Q: The target is an acylphosphatase from a Thermoplasmata archaeon: MTASGRVDEVGVRLVFTGRVQGVYFRMNTKEEALRLGLRGWVRNLPDGRVEAWVEGDRRAVGQLLEYCQGDIPNAQVDMVDMEEGTISGDYPSFEIRM

The starting design is a 77-residue minibinder: PTREEVVKLGAEEVLKIVKELVKNGDPEKVKEQLKKLERVLTASIFKELFDRAEKKLKERGEEEKLKAYRKVHAIVA

Co-folded model of the target and the binder:
Amino acid sequence: MTASGRVDEVGVRLVFTGRVQGVYFRMNTKEEALRLGLRGWVRNLPDGRVEAWVEGDRRAVGQLLEYCQGDIPNAQVDMVDMEEGTISGDYPSFEIRM
Amino acid sequence: PTREEVVKLGAEEVLKIVKELVKNGDPEKVKEQLKKLERVLTASIFKELFDRAEKKLKERGEEEKLKAYRKVHAIVA
Repeated sequence: MTASGRVDEVGVRLVFTGRVQGVYFRMNTKEEALRLGLRGWVRNLPDGRVEAWVEGDRRAVGQLLEYCQGDIPNAQVDMVDMEEGTISGDYPSFEIRM
Repeated sequence: PTREEVVKLGAEEVLKIVKELVKNGDPEKVKEQLKKLERVLTASIFKELFDRAEKKLKERGEEEKLKAYRKVHAIVA
């Protein structure tokens, strides 16, 4: 089933605050996002935070959020800012933006 | 290929990238090379590659390359 026709799909912007740079946070996020069939990107911000745009199944997005907050080795997420947005359909996969 | 073969070859590629940064100083080319590695490897293996490359540089006392290694590492970690 294509993502654009499903009522269960969401697009969310995430910003992670904490010990999230220098610990392979982006690579672990990408790996899990791909396993969950999610699309979008993740990047480091100059202020030490990590930002992501995630599109896909609502339950899978929730699973990614849980993973990032609790299962990435050596990382510590102190806060997550989350804002729902509009699915663009522009992301065929999930990539790290360097 | 086995996990050990992947890590061994990947660590040599990291050392090559470090050497290129020392020689040429082009951070954009380094990013392109790192992206190619990142796309085909898991985070666990990728960390292991870098740890192995760092260990080799420390054992050889290659201080200039260690400085460049830290810049390369910061891009991906």

Where do they meet?

A: The site spans the target's loop around Tyr24, the following helix with Arg26, Met27 and Lys30, and the tail ending at Met98. The binder covers it with helices 2 to 4 and its final residue, Ala77. All structures and binding outcomes here are computer predictions, not measurements.

Q: Each round mutates the template, the best design so far. Binder Lys35, in helix 2, grazes target Glu95 and Ile96. What would you anticipate from K35E?

A: An improvement in predicted binding, so it enters the template. Glu35 packs against target Met98, and may simply sit better beside that tail.

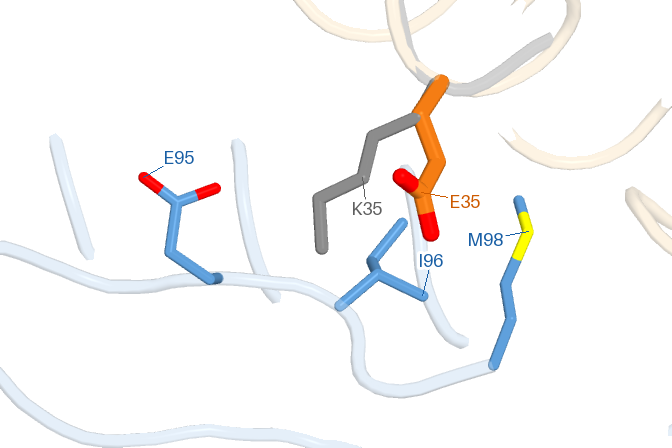
K35E near target Glu95, Ile96 and Met98, with the old side chain gray, the new one orange and target residues blue. Only one of the repeated predictions is pictured each time, with dashes for its possible hydrogen bonds; a bond that most other predictions lack is treated as absent in the text.

Q: Binder Lys65, in helix 4, has no lasting target contact. With K65A as the only difference, would binding stay the same?

A: No, it is predicted to increase, and the mutation is kept. Ala65 makes no lasting contact either, while binder Glu38 replaces Ile75 against target Met98. Alanine may steady the helix, but the contacts offer no clear explanation.

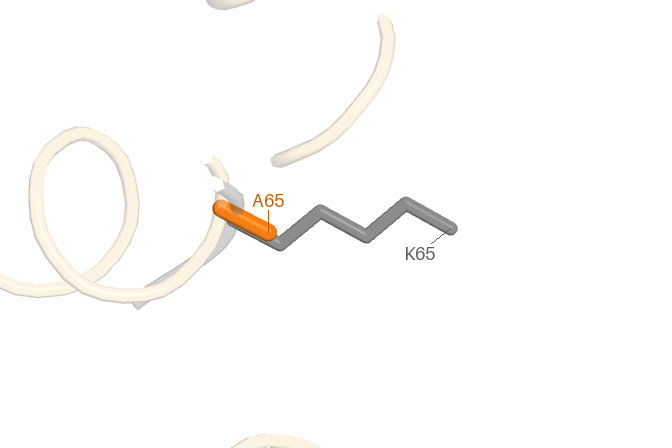
K65A, with no target residue near enough to draw.

Q: Binder Phe46, in helix 3, rests on target Tyr24 and Met27. Tell me if F46M compromises binding.

A: It greatly strengthens predicted binding and joins the template. Met46 touches the same residues, so its flexible chain probably fits them better than a rigid ring.

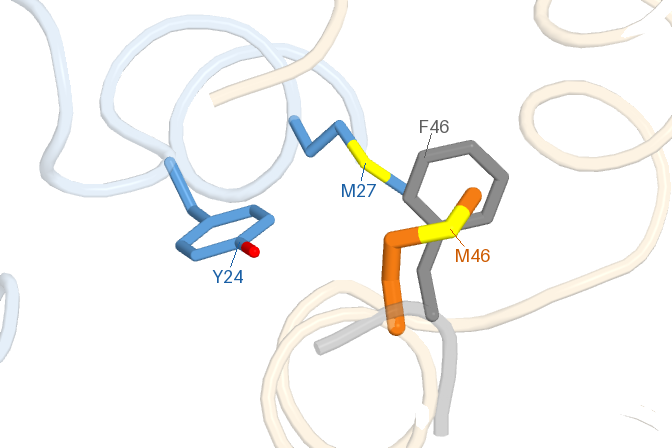
F46M beside target Tyr24 and Met27.

Q: Binder Lys31, in helix 2, lies against target Met98 and hydrogen-bonds to its backbone. Is K31Q a downgrade?

A: Yes, a predicted downgrade, so Lys31 stays. Gln31 still touches Met98 but loses the hydrogen bond, and binder Glu35 and Glu38 lose Met98 altogether. Lysine seems to hold the tail in place for its neighbors.

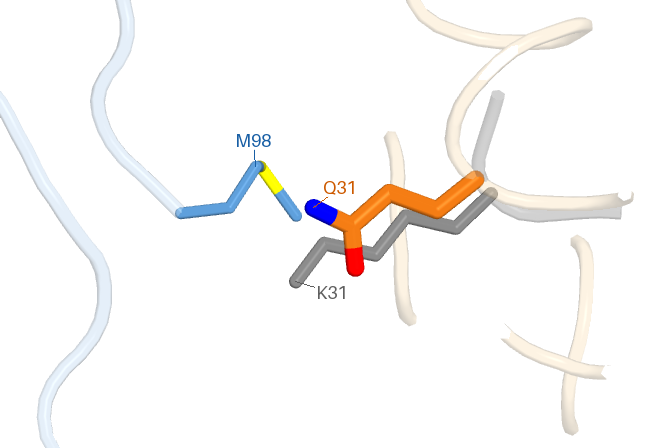
K31Q beside target Met98.

Q: Binder His73, in helix 4, hydrogen-bonds to target Tyr24. Would H73Q help or hurt?

A: Hurt, and badly, in the prediction. Gln73 only brushes Tyr24. Glutamine can form hydrogen bonds too, but apparently lacks the geometry of histidine's ring for this one.

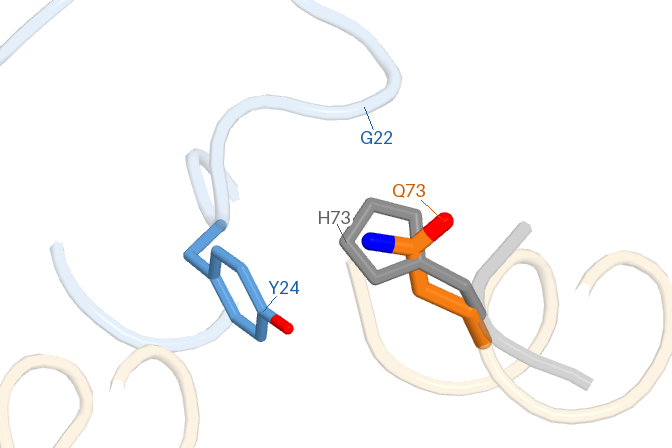
H73Q near target Gly22 and Tyr24.

Q: Binder Glu38, in helix 2, packs against target Met27, Ile96 and Met98 and forms a salt bridge with Lys30. What do you expect from E38D?

A: A steep decline in modelled binding. Asp38 keeps the salt bridge and Met27 but, being a carbon shorter, misses Ile96 and Met98. Charge alone seems insufficient here.

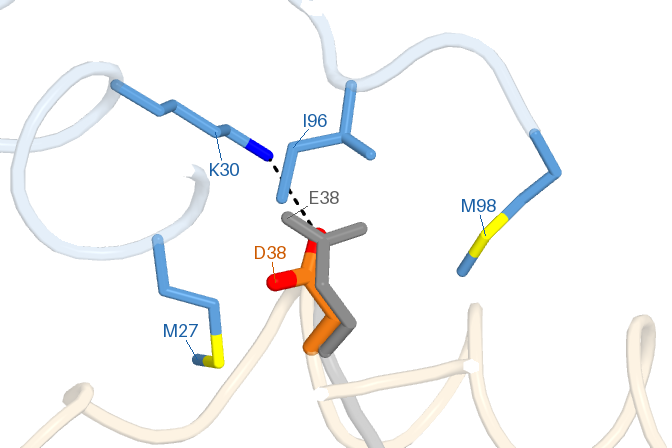
E38D with target Met27, Lys30, Ile96 and Met98.

Q: Back to binder Lys31 and its hydrogen bond to target Met98. Would K31E leave binding unchanged?

A: No, predicted binding falls sharply. Glu31 scarcely reaches Met98, binder Glu35 and Glu38 lose that residue, and the salt bridge to target Lys30 breaks. Met98 ends the modelled chain, so its terminal carboxylate may welcome lysine and repel glutamate, with neutral glutamine in between.

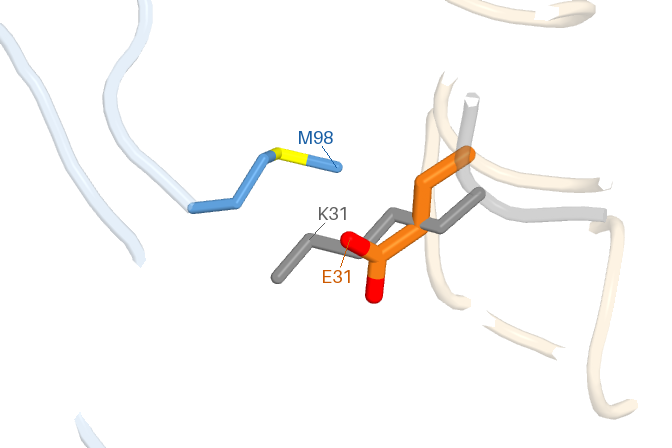
K31E near target Met98.

Q: Binder Met46 sits against target Tyr24 and Met27. Does M46L compromise binding?

A: Yes, severely, as computed. Leu46 touches both, but binder Glu38 loses its salt bridge and its hold on target Ile96 and Met98. Branched leucine, like bulky phenylalanine, may seat the binder less well than slender methionine.

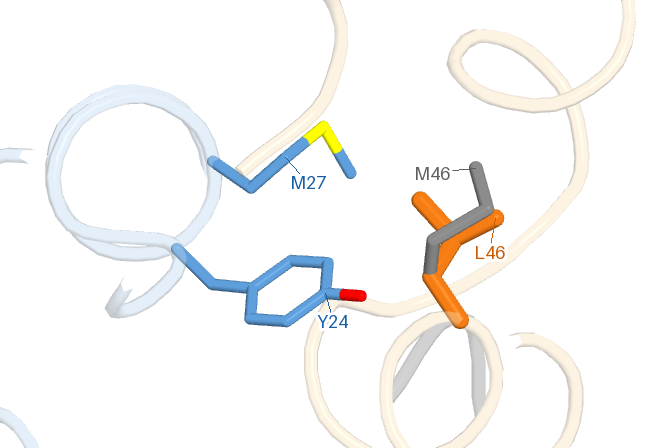
M46L beside target Tyr24 and Met27.

Q: Binder Ala43, in helix 3, touches target Met27 and Asn28, and its backbone hydrogen-bonds to Glu31. Val76, in helix 4, makes a backbone hydrogen bond to target Arg26. Should A43L with V76S count as a downgrade?

A: Yes, a large predicted one. The backbone bonds survive, but Leu43 trades Asn28 for Tyr24, and binder Glu38 loses target Lys30, Ile96 and Met98. Crowding at 43 is plausible, though the serine could also be responsible.

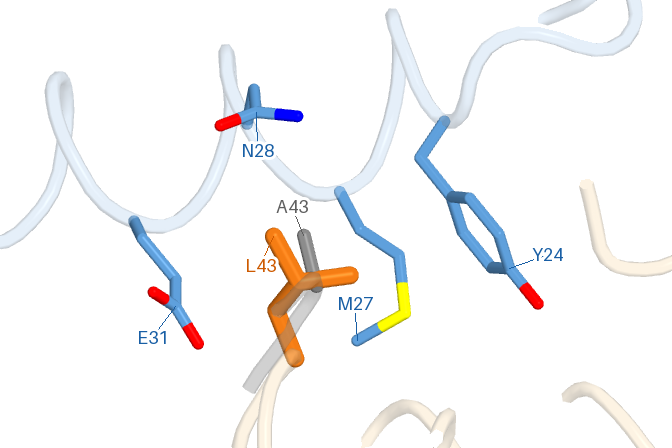
A43L among target Tyr24, Met27, Asn28 and Glu31.

Q: Binder Glu35 leans on target Met98. Would E35L help or hurt?

A: Neither, really, by prediction, so Glu35 stays. Leu35 also packs on Met98, with some reshuffling elsewhere. The earlier gain therefore probably came from that packing or from removing lysine, rather than from adding negative charge.

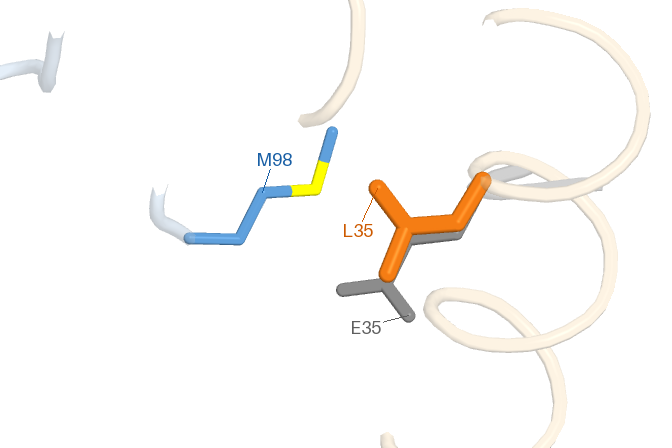
E35L beside target Met98.

Q: Binder Glu38 pairs with target Lys30 and touches Met27, Ile96 and Met98. What would you anticipate from E38M?

A: Essentially no change in predicted binding, and the template stands. Met38 gives up the salt bridge but keeps the hydrophobic contacts. Set beside aspartate, this suggests that reach matters more than the ion pair.

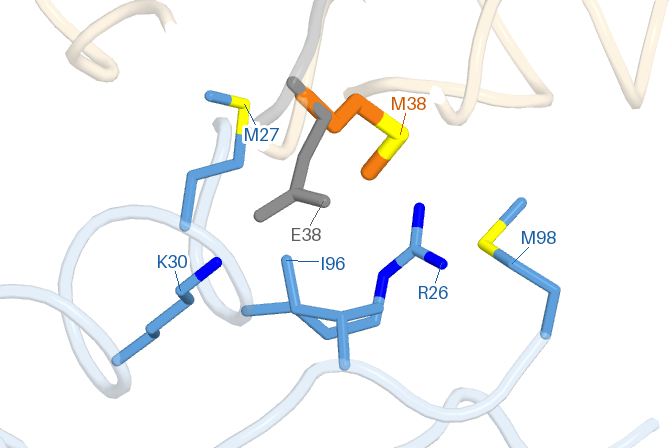
E38M with target Arg26, Met27, Lys30, Ile96 and Met98.

Q: If that same salt-bridging glutamate changed by E38R, would binding hold level?

A: No, it is expected to drop a long way. Arg38 reaches target Met27 and Ile96 but misses Met98, as does binder Glu35. Its positive charge lies near target Arg26, so repulsion likely outweighs the benefit of length.

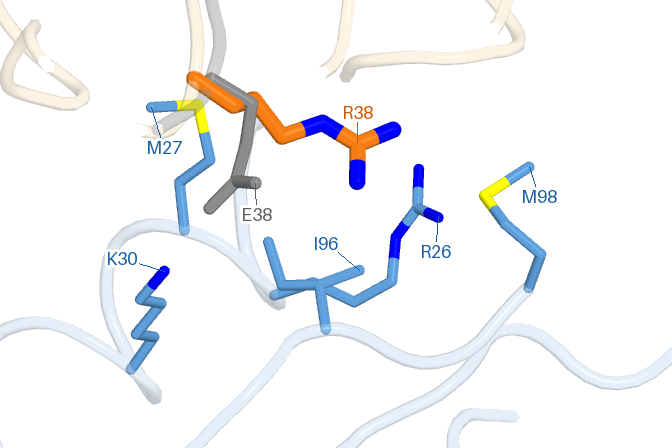
E38R with target Arg26, Met27, Lys30, Ile96 and Met98.

Q: Tell me if E38P, replacing the same link to target Lys30 and the hydrophobic patch, compromises binding.

A: Yes, heavily, in the prediction. Pro38 has no stable target contact, binder Glu35 loses Met98, and Ala77 loses a backbone hydrogen bond to target Gly22. Proline is short and probably distorts helix 2.

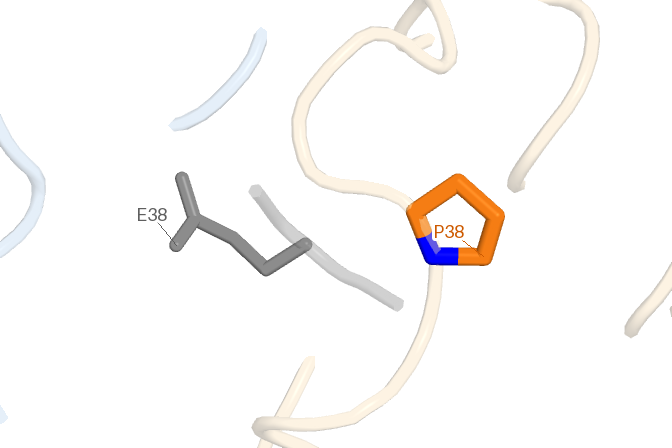
E38P, with the old binder laid onto the new pose and no target residue near enough to draw.

Q: Binder Leu21, in helix 1, makes no lasting target contact, while Val76 bonds to target Arg26 through its backbone. Is L21F with V76L a downgrade?

A: No, a predicted upgrade, and both enter the template. Leu76 keeps the bond and reaches target Met27, while binder Leu34 gains Met98 and Glu38 packs against Lys30. The added packing may explain it, but Phe21, though off the interface, could contribute through the fold.

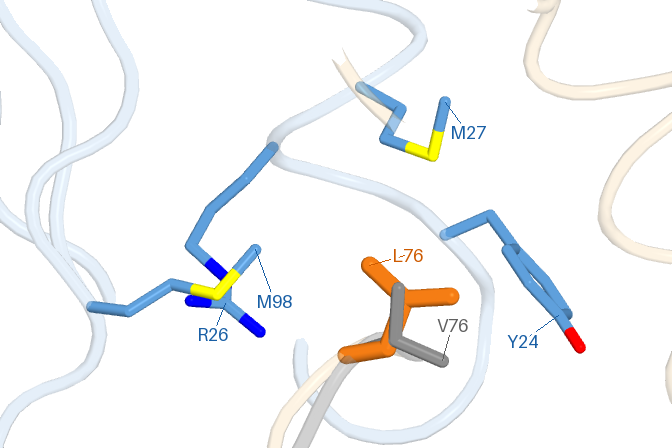
V76L among target Tyr24, Arg26, Met27 and Met98.

Q: Binder Ala43 touches target Met27, with its backbone bonded to Glu31. Would A43M help or hurt?

A: Hurt, greatly, by prediction. The binder can no longer be placed reliably on the target. Together with the leucine variant, this suggests room for only a small side chain.

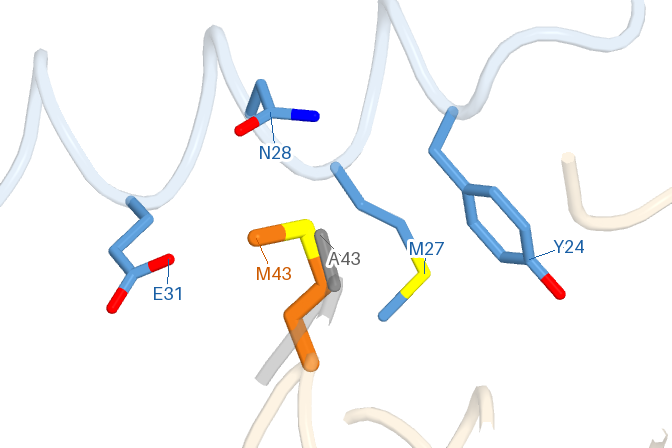
A43M near target Tyr24, Met27, Asn28 and Glu31.

Q: Binder Lys31 bonds to target Met98, and Glu38 contacts Met27, Lys30, Ile96 and Met98, close to the like-charged Glu95. What do you expect from K31F with E38L?

A: A major decline in predicted binding, with no trustworthy arrangement of the complex. Phenylalanine cannot supply lysine's hydrogen bond, nor leucine the salt bridge, but their effects cannot be separated.

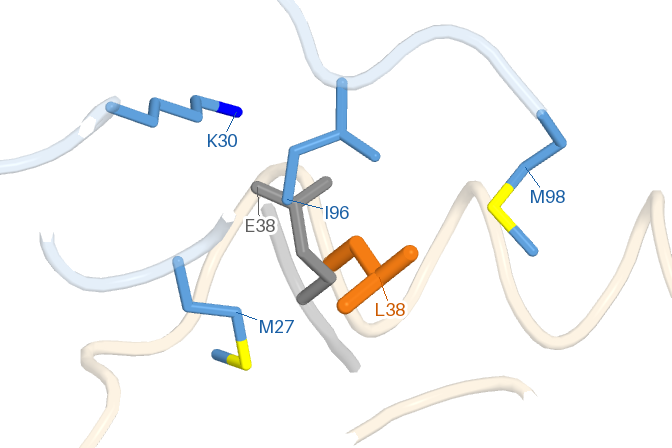
E38L with target Met27, Lys30, Ile96 and Met98.

Q: Binder Leu41, in a loop, skims target Met27 and Glu31, and Leu76 touches Met27 and bonds to Arg26. Would binding stay the same with L41A and L76M?

A: Yes, about the same as computed, so neither is kept. Ala41 still skims Met27. Met76 retains leucine's contacts and adds target Met98, which binder Glu38 loses. Both changes may be tolerated, or they may cancel.

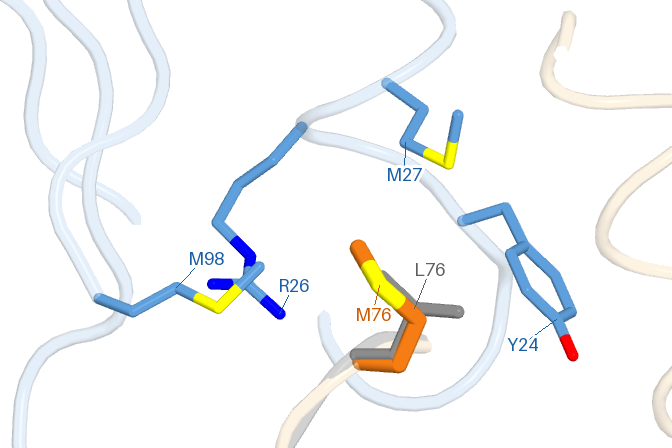
L76M among target Tyr24, Arg26, Met27 and Met98.

Q: Binder Lys47, in helix 3, lies against target Tyr24. Does K47F compromise binding?

A: Yes, predicted binding suffers greatly, and the binder's placement becomes uncertain. Lysine can lay its flexible chain along the tyrosine and leave its charge in water, whereas a rigid ring may not fit.

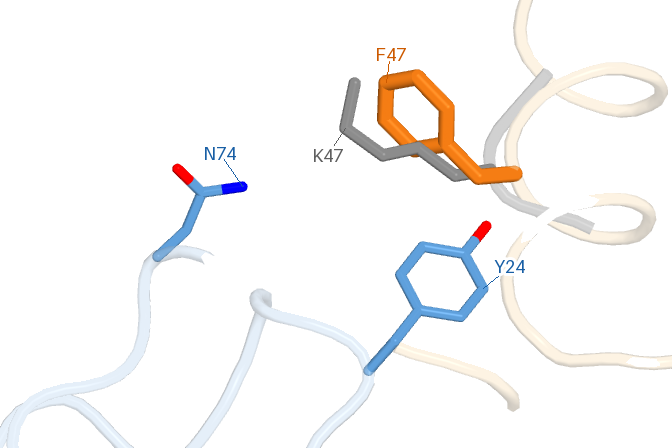
K47F near target Tyr24 and Asn74.

Q: Binder Leu34, in helix 2, touches target Met98, and Leu76 touches Met27. Should L34M with L76I be considered a downgrade?

A: Yes, a predicted downgrade. Met34 and binder Glu38 lose Met98, and Ile76 keeps its backbone bond to target Arg26 but misses Met27. Like valine, isoleucine branches near the backbone, which may limit its reach, though either mutation could account for the decline.

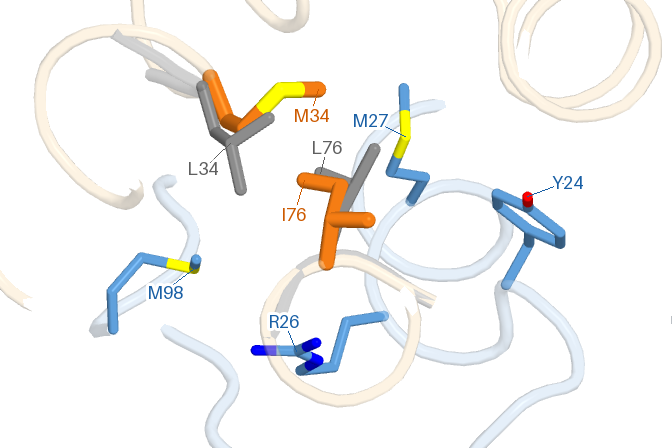
L76I and L34M with target Tyr24, Arg26, Met27 and Met98.

Q: Which design is best overall?

A: The one carrying L21F, K35E, F46M, K65A and V76L, which has a confidently modelled interface and is predicted to bind far better than the start.

Its sequence is: PTREEVVKLGAEEVLKIVKEFVKNGDPEKVKEQLEKLERVLTASIMKELFDRAEKKLKERGEEEALKAYRKVHAILA

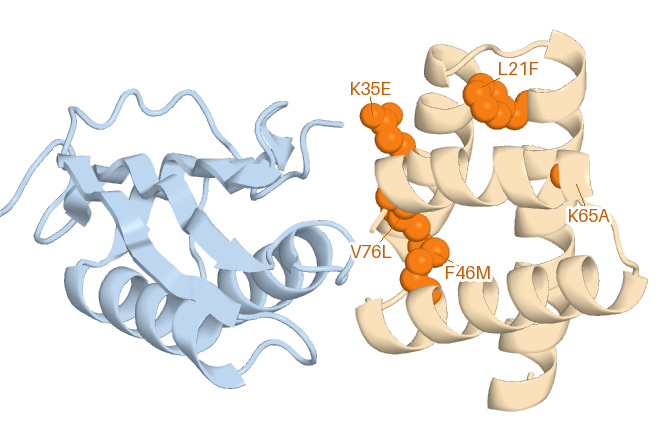
The final complex, with the target pale blue, the binder pale orange and side chains that differ from the start as orange spheres.

Q: What does this target want from a binder?

A: The predictions favor well-fitted packing around target Tyr24 and Met27. On the binder, that means flexible methionine at 46, small alanine at 43, lysine at 47 and histidine at 73 for its hydrogen bond. Leucine or methionine at 76 reaches Met27, while the backbone of binder residues 75 to 77 bonds to target Val23, Tyr24 and Arg26.

At the target's tail, they favor binder Lys31 bonding to Met98, supported by Leu34 and by glutamate or leucine at 35. Position 38 suits a long, unbranched side chain without positive charge, such as glutamate or methionine.

They disfavor bulk at 43, leucine or phenylalanine at 46, phenylalanine at 47, glutamine at 73, glutamine and especially glutamate at 31, and aspartate, arginine or proline at 38.